Substitutions in a nanobody designed against PrtN

The target is the phage-related pyocin activator protein PrtN from Neisseriales.

Target sequence: MSRTAFLLMAQYEKPLIPLESAAADFLGISARLAKERAAAGTLPFPTMRLADSQKAPRLVHVDDLAKWIDETREDARKQWERSQV

Starting nanobody, numbered sequentially along the chain: EVQLVESGGGLVQAGDSLRLSCTASGRIFSSSLVAWFRQAPGKEREFVSVIRWVTGYIDYADSVRGRFSISADSAKNTVYLQMNSLKPEDTAVYYCAVSGPRLPDDLYDPSEYDHWGQGTQVTVSS

Every structure and every effect on binding described here comes from computation, not from experiment.

1. Is the Phe29Ser variant predicted to weaken or strengthen association with the target? It weakens it greatly relative to the template, the best design so far, which here is the starting nanobody. Phe29, in the binder's CDR1, lies against Glu71, Glu74 and Asp75 on a target helix. With serine, no reliable complex emerges, probably because so small a side chain cannot cover that surface.

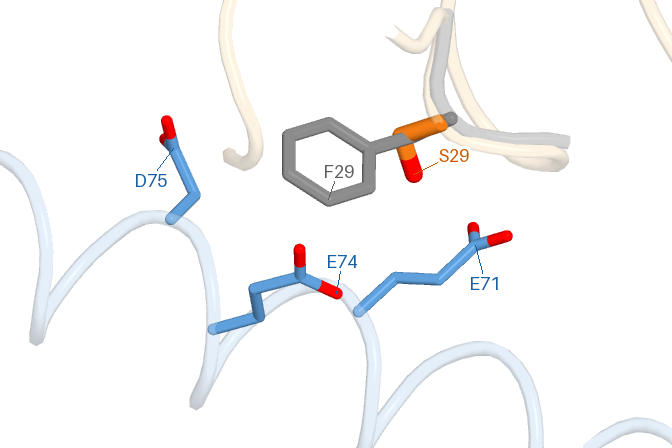
Phe29Ser overlaid on the template's pose near target Glu71, Glu74 and Asp75, with the old side chain gray, the new one orange and target residues blue. In every panel, a dashed line is a polar contact in that particular model; the text counts only contacts that most of the models share.

2. Is the variant with Thr55Ile and Leu103Tyr a better predicted binder than the template? No, it is far poorer, and its placement is uncertain. Thr55 in CDR2 has no stable contact, whereas Leu103 in CDR3 nestles against target Ile29, Leu43 and Pro44. A rigid, polar-tipped ring may fit this hydrophobic patch badly, though either substitution could be responsible.

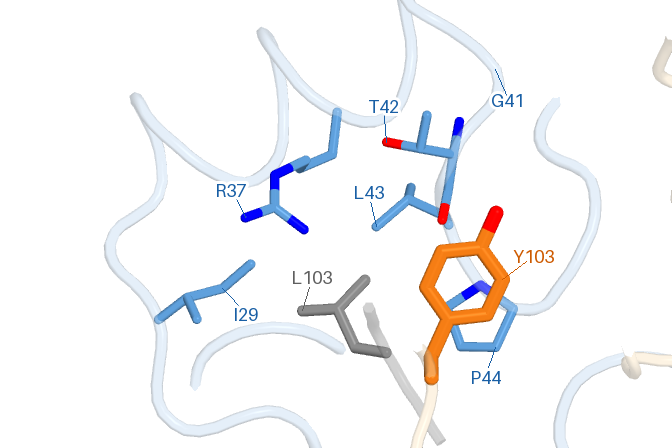
Leu103Tyr overlaid on the template's pose near target Ile29, Leu43 and Pro44.

3. Does combining Thr55Asp with Arg102Leu improve, impair or maintain predicted binding? It likely impairs it severely, leaving no dependable binding geometry. In the template, Thr55 has no lasting contact and CDR3's Arg102 only grazes target Trp68 and Asp75. Both substitutions make the binder more negative near a partly acidic site, which might matter, but the contacts alone do not explain the drop.

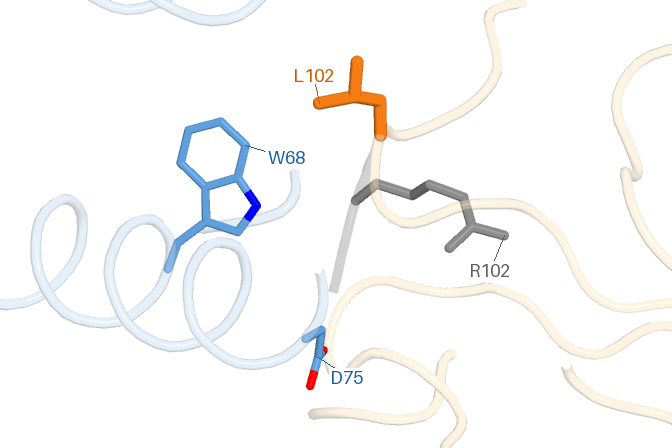
Arg102Leu with target Trp68 and Asp75.

4. What would you anticipate from Arg52Ile together with Pro110Ala? A steep decline in predicted binding, with no convincing docked arrangement. Arg52 in CDR2 hydrogen-bonds to the backbone of target Thr42 and Leu43, which isoleucine's side chain cannot do. Pro110 has no steady contact but may help shape CDR3. The pair does not show which change matters.

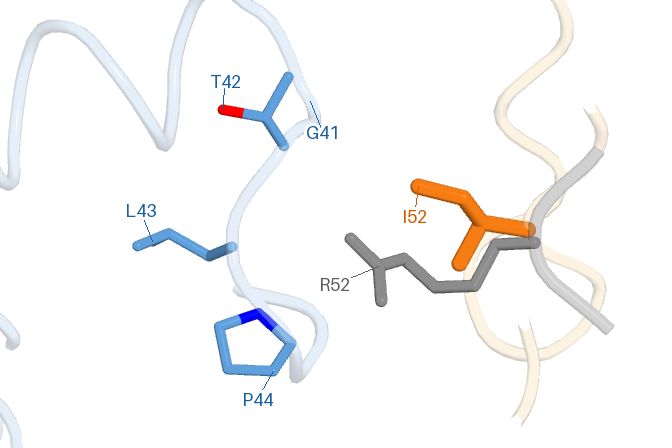
Arg52Ile overlaid on the template's pose beside the target loop from Gly41 to Pro44.

5. Do Phe29Arg and Arg102Leu weaken or strengthen the modelled association? They weaken it sharply, and the binder finds no clear position. Arginine might seem suited to target Glu71, Glu74 and Asp75, but it replaces a flat ring resting on them with a flexible chain. The loss of Arg102's light contact with target Trp68 and Asp75 clouds the attribution.

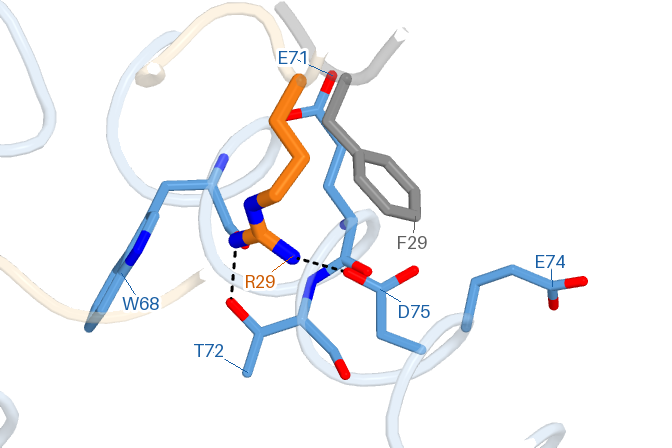
Phe29Arg with target Glu71, Glu74 and Asp75.

6. Is the Leu103His variant expected to bind better than the template? No, much worse, and its orientation is unresolved. This substitution stands alone, so the binder's position 103 is clearly sensitive. Target Ile29, Leu43 and Pro44 offer nonpolar side chains, which plausibly suit leucine better than a polar ring whose nitrogens need hydrogen-bond partners.

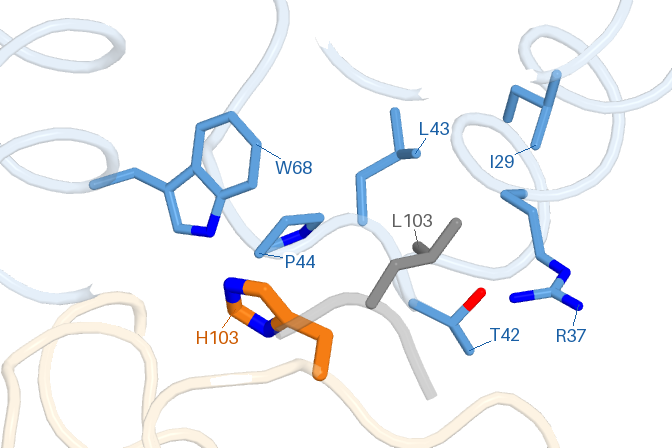
Leu103His overlaid on the template's pose near target Ile29, Leu43 and Pro44.

7. Are Arg27Lys and Arg102His estimated to improve, impair or maintain binding? They likely impair it heavily, and no trustworthy complex forms in the model. Arg27 in CDR1 makes salt bridges with target Glu71 and Glu74, and lysine keeps the charge but has less reach. Histidine largely removes the charge beside target Asp75. Either change could account for the result.

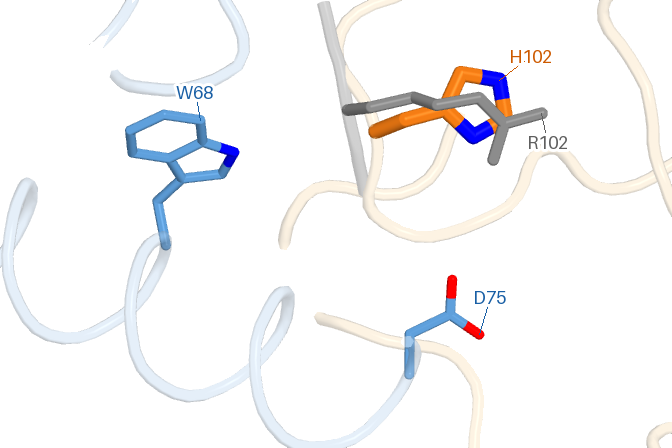
Arg102His overlaid on the template's pose near target Trp68 and Asp75.

8. What outcome would you expect from Phe29Trp with Pro104Leu? An improvement in predicted binding, and this variant becomes the template. Trp29 covers target Glu71, Glu74 and Asp75 as phenylalanine did, and adds a hydrogen bond to Asp75. In CDR3, Leu104 keeps proline's backbone hydrogen bond to target Arg37, while the binder's Ser31 loses its backbone bond to target Glu71. The larger ring is a plausible source of the gain, but neither substitution is tested alone.

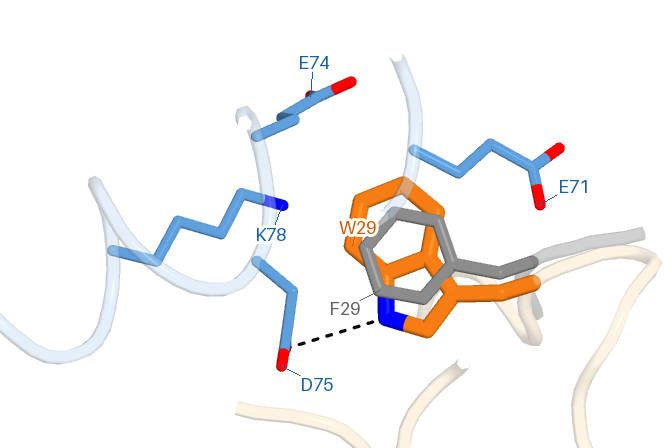
Phe29Trp with target Glu71, Glu74, Asp75 and Lys78.

9. Does Thr55Tyr weaken or strengthen the computed association? It strengthens it, and the substitution is carried forward. Where threonine had no stable partner, tyrosine reaches target Pro46, and aromatic rings often sit well against proline. Elsewhere, the binder's Ser30 gains a hydrogen bond to target Lys67, and its Asp105 loses a backbone bond to target Arg37. The added packing probably helps by widening the interface.

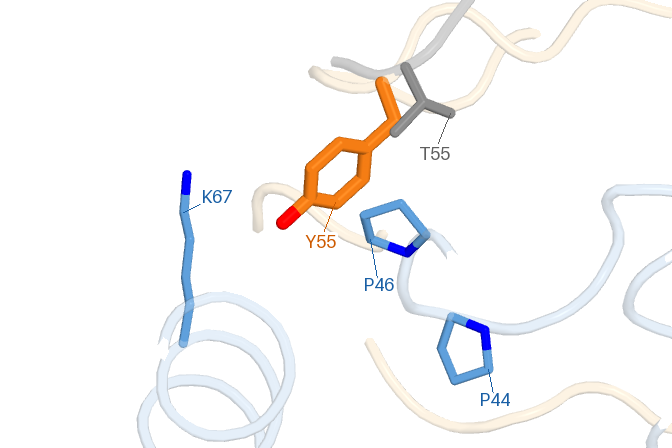
Thr55Tyr with target Pro44, Pro46 and Lys67.

10. Is the Tyr57Phe variant a better binder in the prediction? No, the two are on par, so the template keeps tyrosine. Either ring at this CDR2 position rests on target Gly41 and Thr42, which suggests that the hydroxyl contributes little.

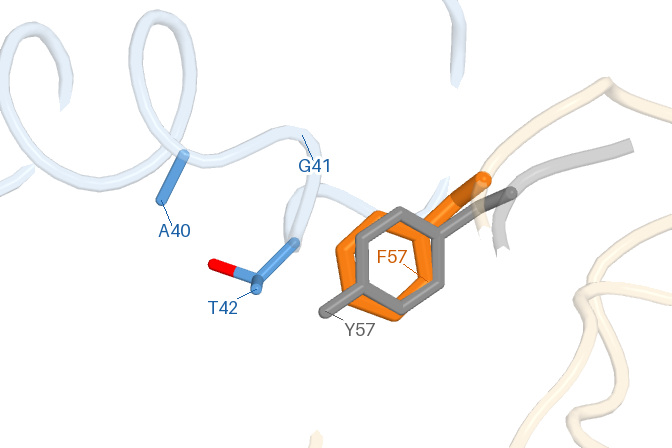
Tyr57Phe with target Ala40, Gly41 and Thr42.

11. Should Arg27Gly with Arg102Phe improve, impair or maintain binding? The prediction is that they impair it badly. Glycine gives up the salt bridges to target Glu71 and Glu74. Phe102 settles against target Thr72, where arginine only brushed Trp68, and the binder's Pro101 gains contact with target Glu71. The new packing seems not to repay the loss of positive charge beside an acidic helix, although the two substitutions cannot be separated.

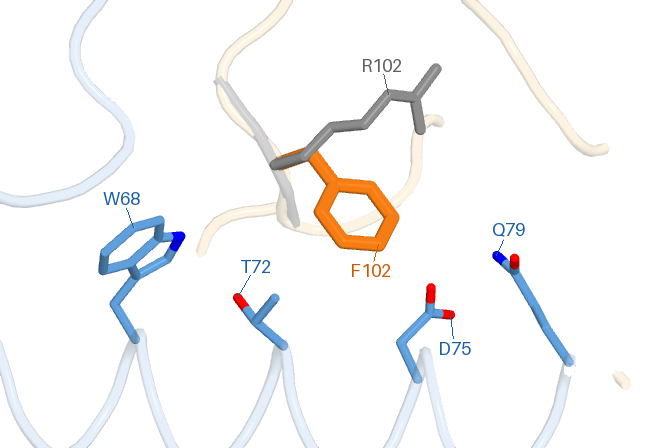
Arg102Phe with target Trp68, Thr72 and Asp75.

12. If you tried Pro101Leu, what would you anticipate? A large decline in modelled binding. This CDR3 residue keeps its backbone hydrogen bond to target Trp68, but its packing moves from target Thr72 and Asp75 to Glu71. The binder's Ser30 gains packing against target Lys67, yet Trp29 loses its bond to target Asp75, and Leu103 leaves target Leu27 and Pro44. Such scattered changes suggest that proline holds the loop in a shape that seats other residues.

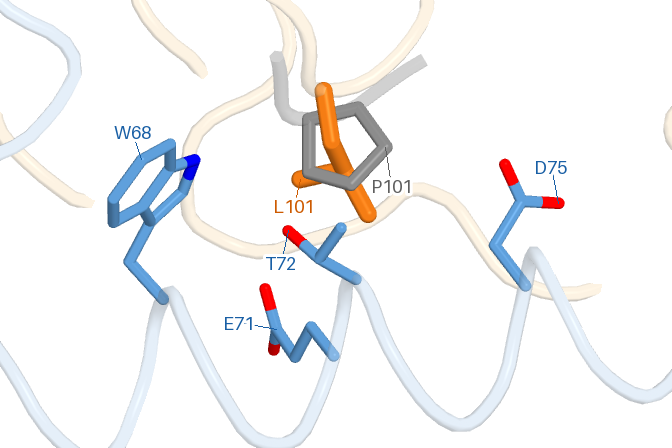
Pro101Leu with target Trp68, Glu71, Thr72 and Asp75.

13. Do Tyr55Lys and Tyr57Arg weaken or strengthen the predicted association? They weaken it greatly. Lys55 loses the contact with target Pro46, and Arg57 trades packing on target Gly41 and Thr42 for a hydrogen bond to the backbone of Ala40. The binder's Arg52 also loses its bond to target Thr42. This uncharged stretch of the target seems to prefer rings to long, positive side chains, though each substitution's share is unknown.

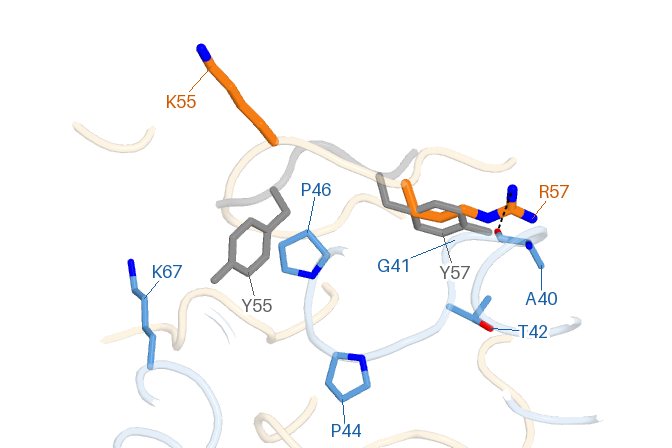
Tyr55Lys and Tyr57Arg with target Ala40, Gly41, Thr42 and Pro46.

14. Is the Trp29Arg variant predicted to outperform the template? No, it is a far poorer binder, with no well-defined placement. Tryptophan spreads over target Glu71, Glu74, Asp75 and Lys78 and hydrogen-bonds to Asp75. With arginine now tested alone, and serine earlier, the likely reading is that this site needs a broad aromatic face more than an opposite charge.

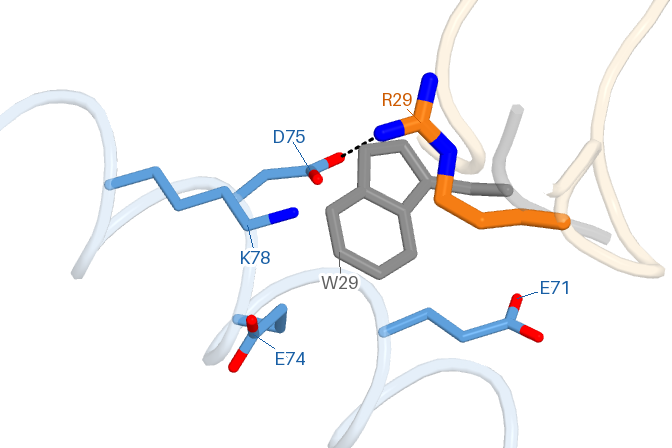
Trp29Arg with target Glu71, Glu74, Asp75 and Lys78.

15. Do Arg52Gly and Leu103Met improve, impair or maintain computed binding? They likely improve it, and both enter the template. Gly52 gives up the hydrogen bonds to the backbone of target Thr42 and Leu43. Met103 keeps leucine's contacts with target Leu27, Ile29, Arg37 and Pro44, but not Leu43. The binder's Tyr57 now reaches target Ala40, and its Asp105 regains the backbone bond to target Arg37, while its Trp29 and Ser31 lose hydrogen bonds to target Asp75 and Pro44, respectively. Extra room and a flexible hydrophobic chain may let the loops resettle, but neither substitution can be credited alone. Arg52's bonds are evidently dispensable here, so their loss may not explain variant 4.

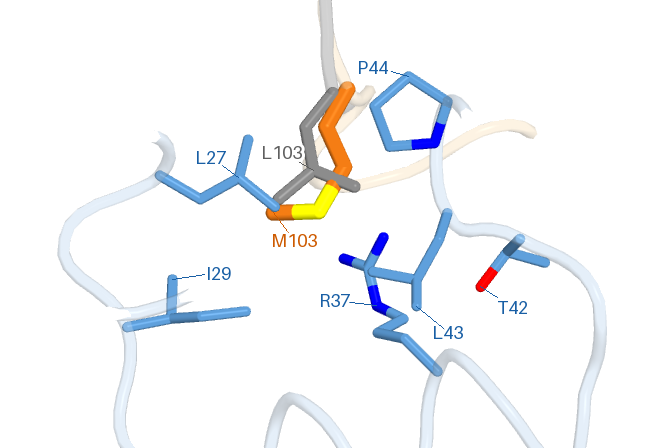
Leu103Met with target Leu27, Ile29, Arg37, Leu43 and Pro44.

16. What would you expect of Tyr55Gly? A decline in predicted binding, clear though not drastic. Glycine has no side chain to lay against target Pro46. This mirrors the gain from Thr55Tyr and supports the inference that the ring's contact is useful.

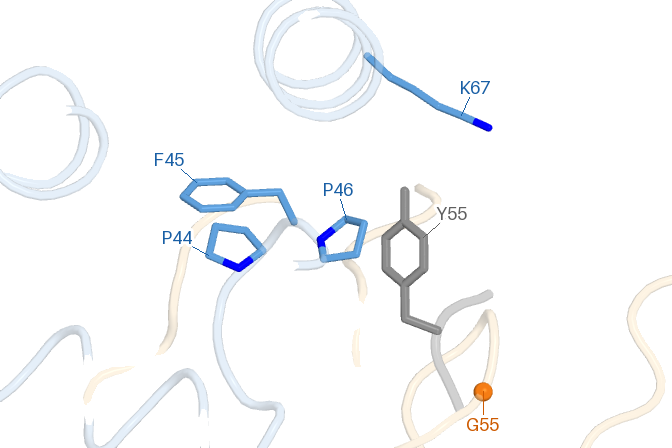
Tyr55Gly with target Pro44, Phe45 and Pro46.

17. Do Ser31Lys and Leu104Val weaken or strengthen the modelled association? They weaken it severely, and the complex can no longer be placed with confidence. Ser31 in CDR1 sits against target Pro44, where lysine may be too long. Leu104 binds target Arg37 through its backbone, which valine could do in principle, though its branching might alter the loop. Either could be at fault.

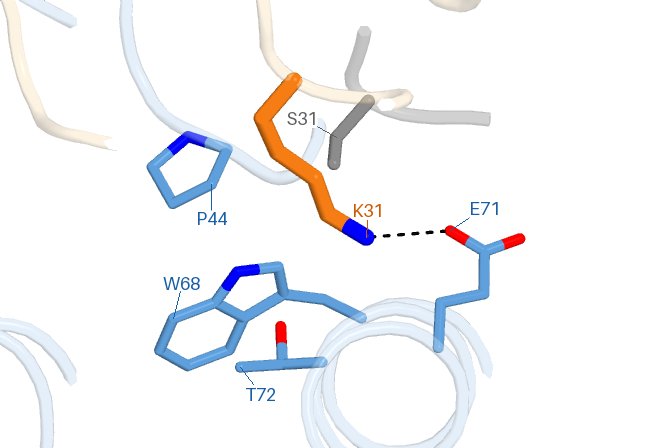
Ser31Lys with target Pro44, Trp68, Glu71 and Thr72.

The best design overall is variant 15, which carries Phe29Trp, Arg52Gly, Thr55Tyr, Leu103Met and Pro104Leu. It is predicted to bind far better than the starting nanobody, with moderate confidence in the modelled interface.

Final sequence: EVQLVESGGGLVQAGDSLRLSCTASGRIWSSSLVAWFRQAPGKEREFVSVIGWVYGYIDYADSVRGRFSISADSAKNTVYLQMNSLKPEDTAVYYCAVSGPRMLDDLYDPSEYDHWGQGTQVTVSS

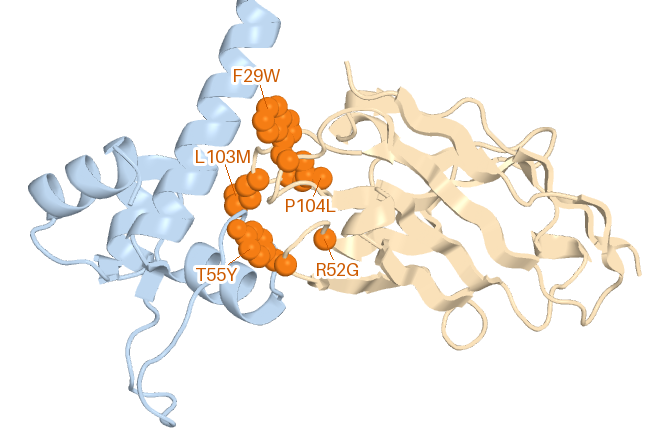
The whole final complex, with the target pale blue, the binder pale orange and side chains that differ from the start as orange spheres.

Along the target's acidic helix, the predictions favor a large aromatic at binder position 29, covering target Glu71, Glu74 and Asp75. Beside it, the binder's Ser30 hydrogen-bonds to target Lys67 and Glu71, and its Pro101 fits against target Trp68, Thr72 and Asp75. Arginine at binder position 27, paired with target Glu74, and at 102 seems worth keeping, as does a small residue at 31, though these are changed only in combination.

Around the target's loops, the predictions favor a flexible nonpolar side chain at binder position 103, against target Leu27, Ile29, Arg37 and Pro44. They also favor tyrosine at binder position 55, on target Pro46, and tyrosine or phenylalanine at 57, over target Gly41 and Thr42. Binder positions 104 and 105 hold target Arg37 through their backbone, and position 52 can be glycine, at least alongside Met103.

In the binder, the predictions argue against serine or arginine at 29, leucine at 101, polar rings at 103, and trading the rings at 55 and 57 for positive side chains.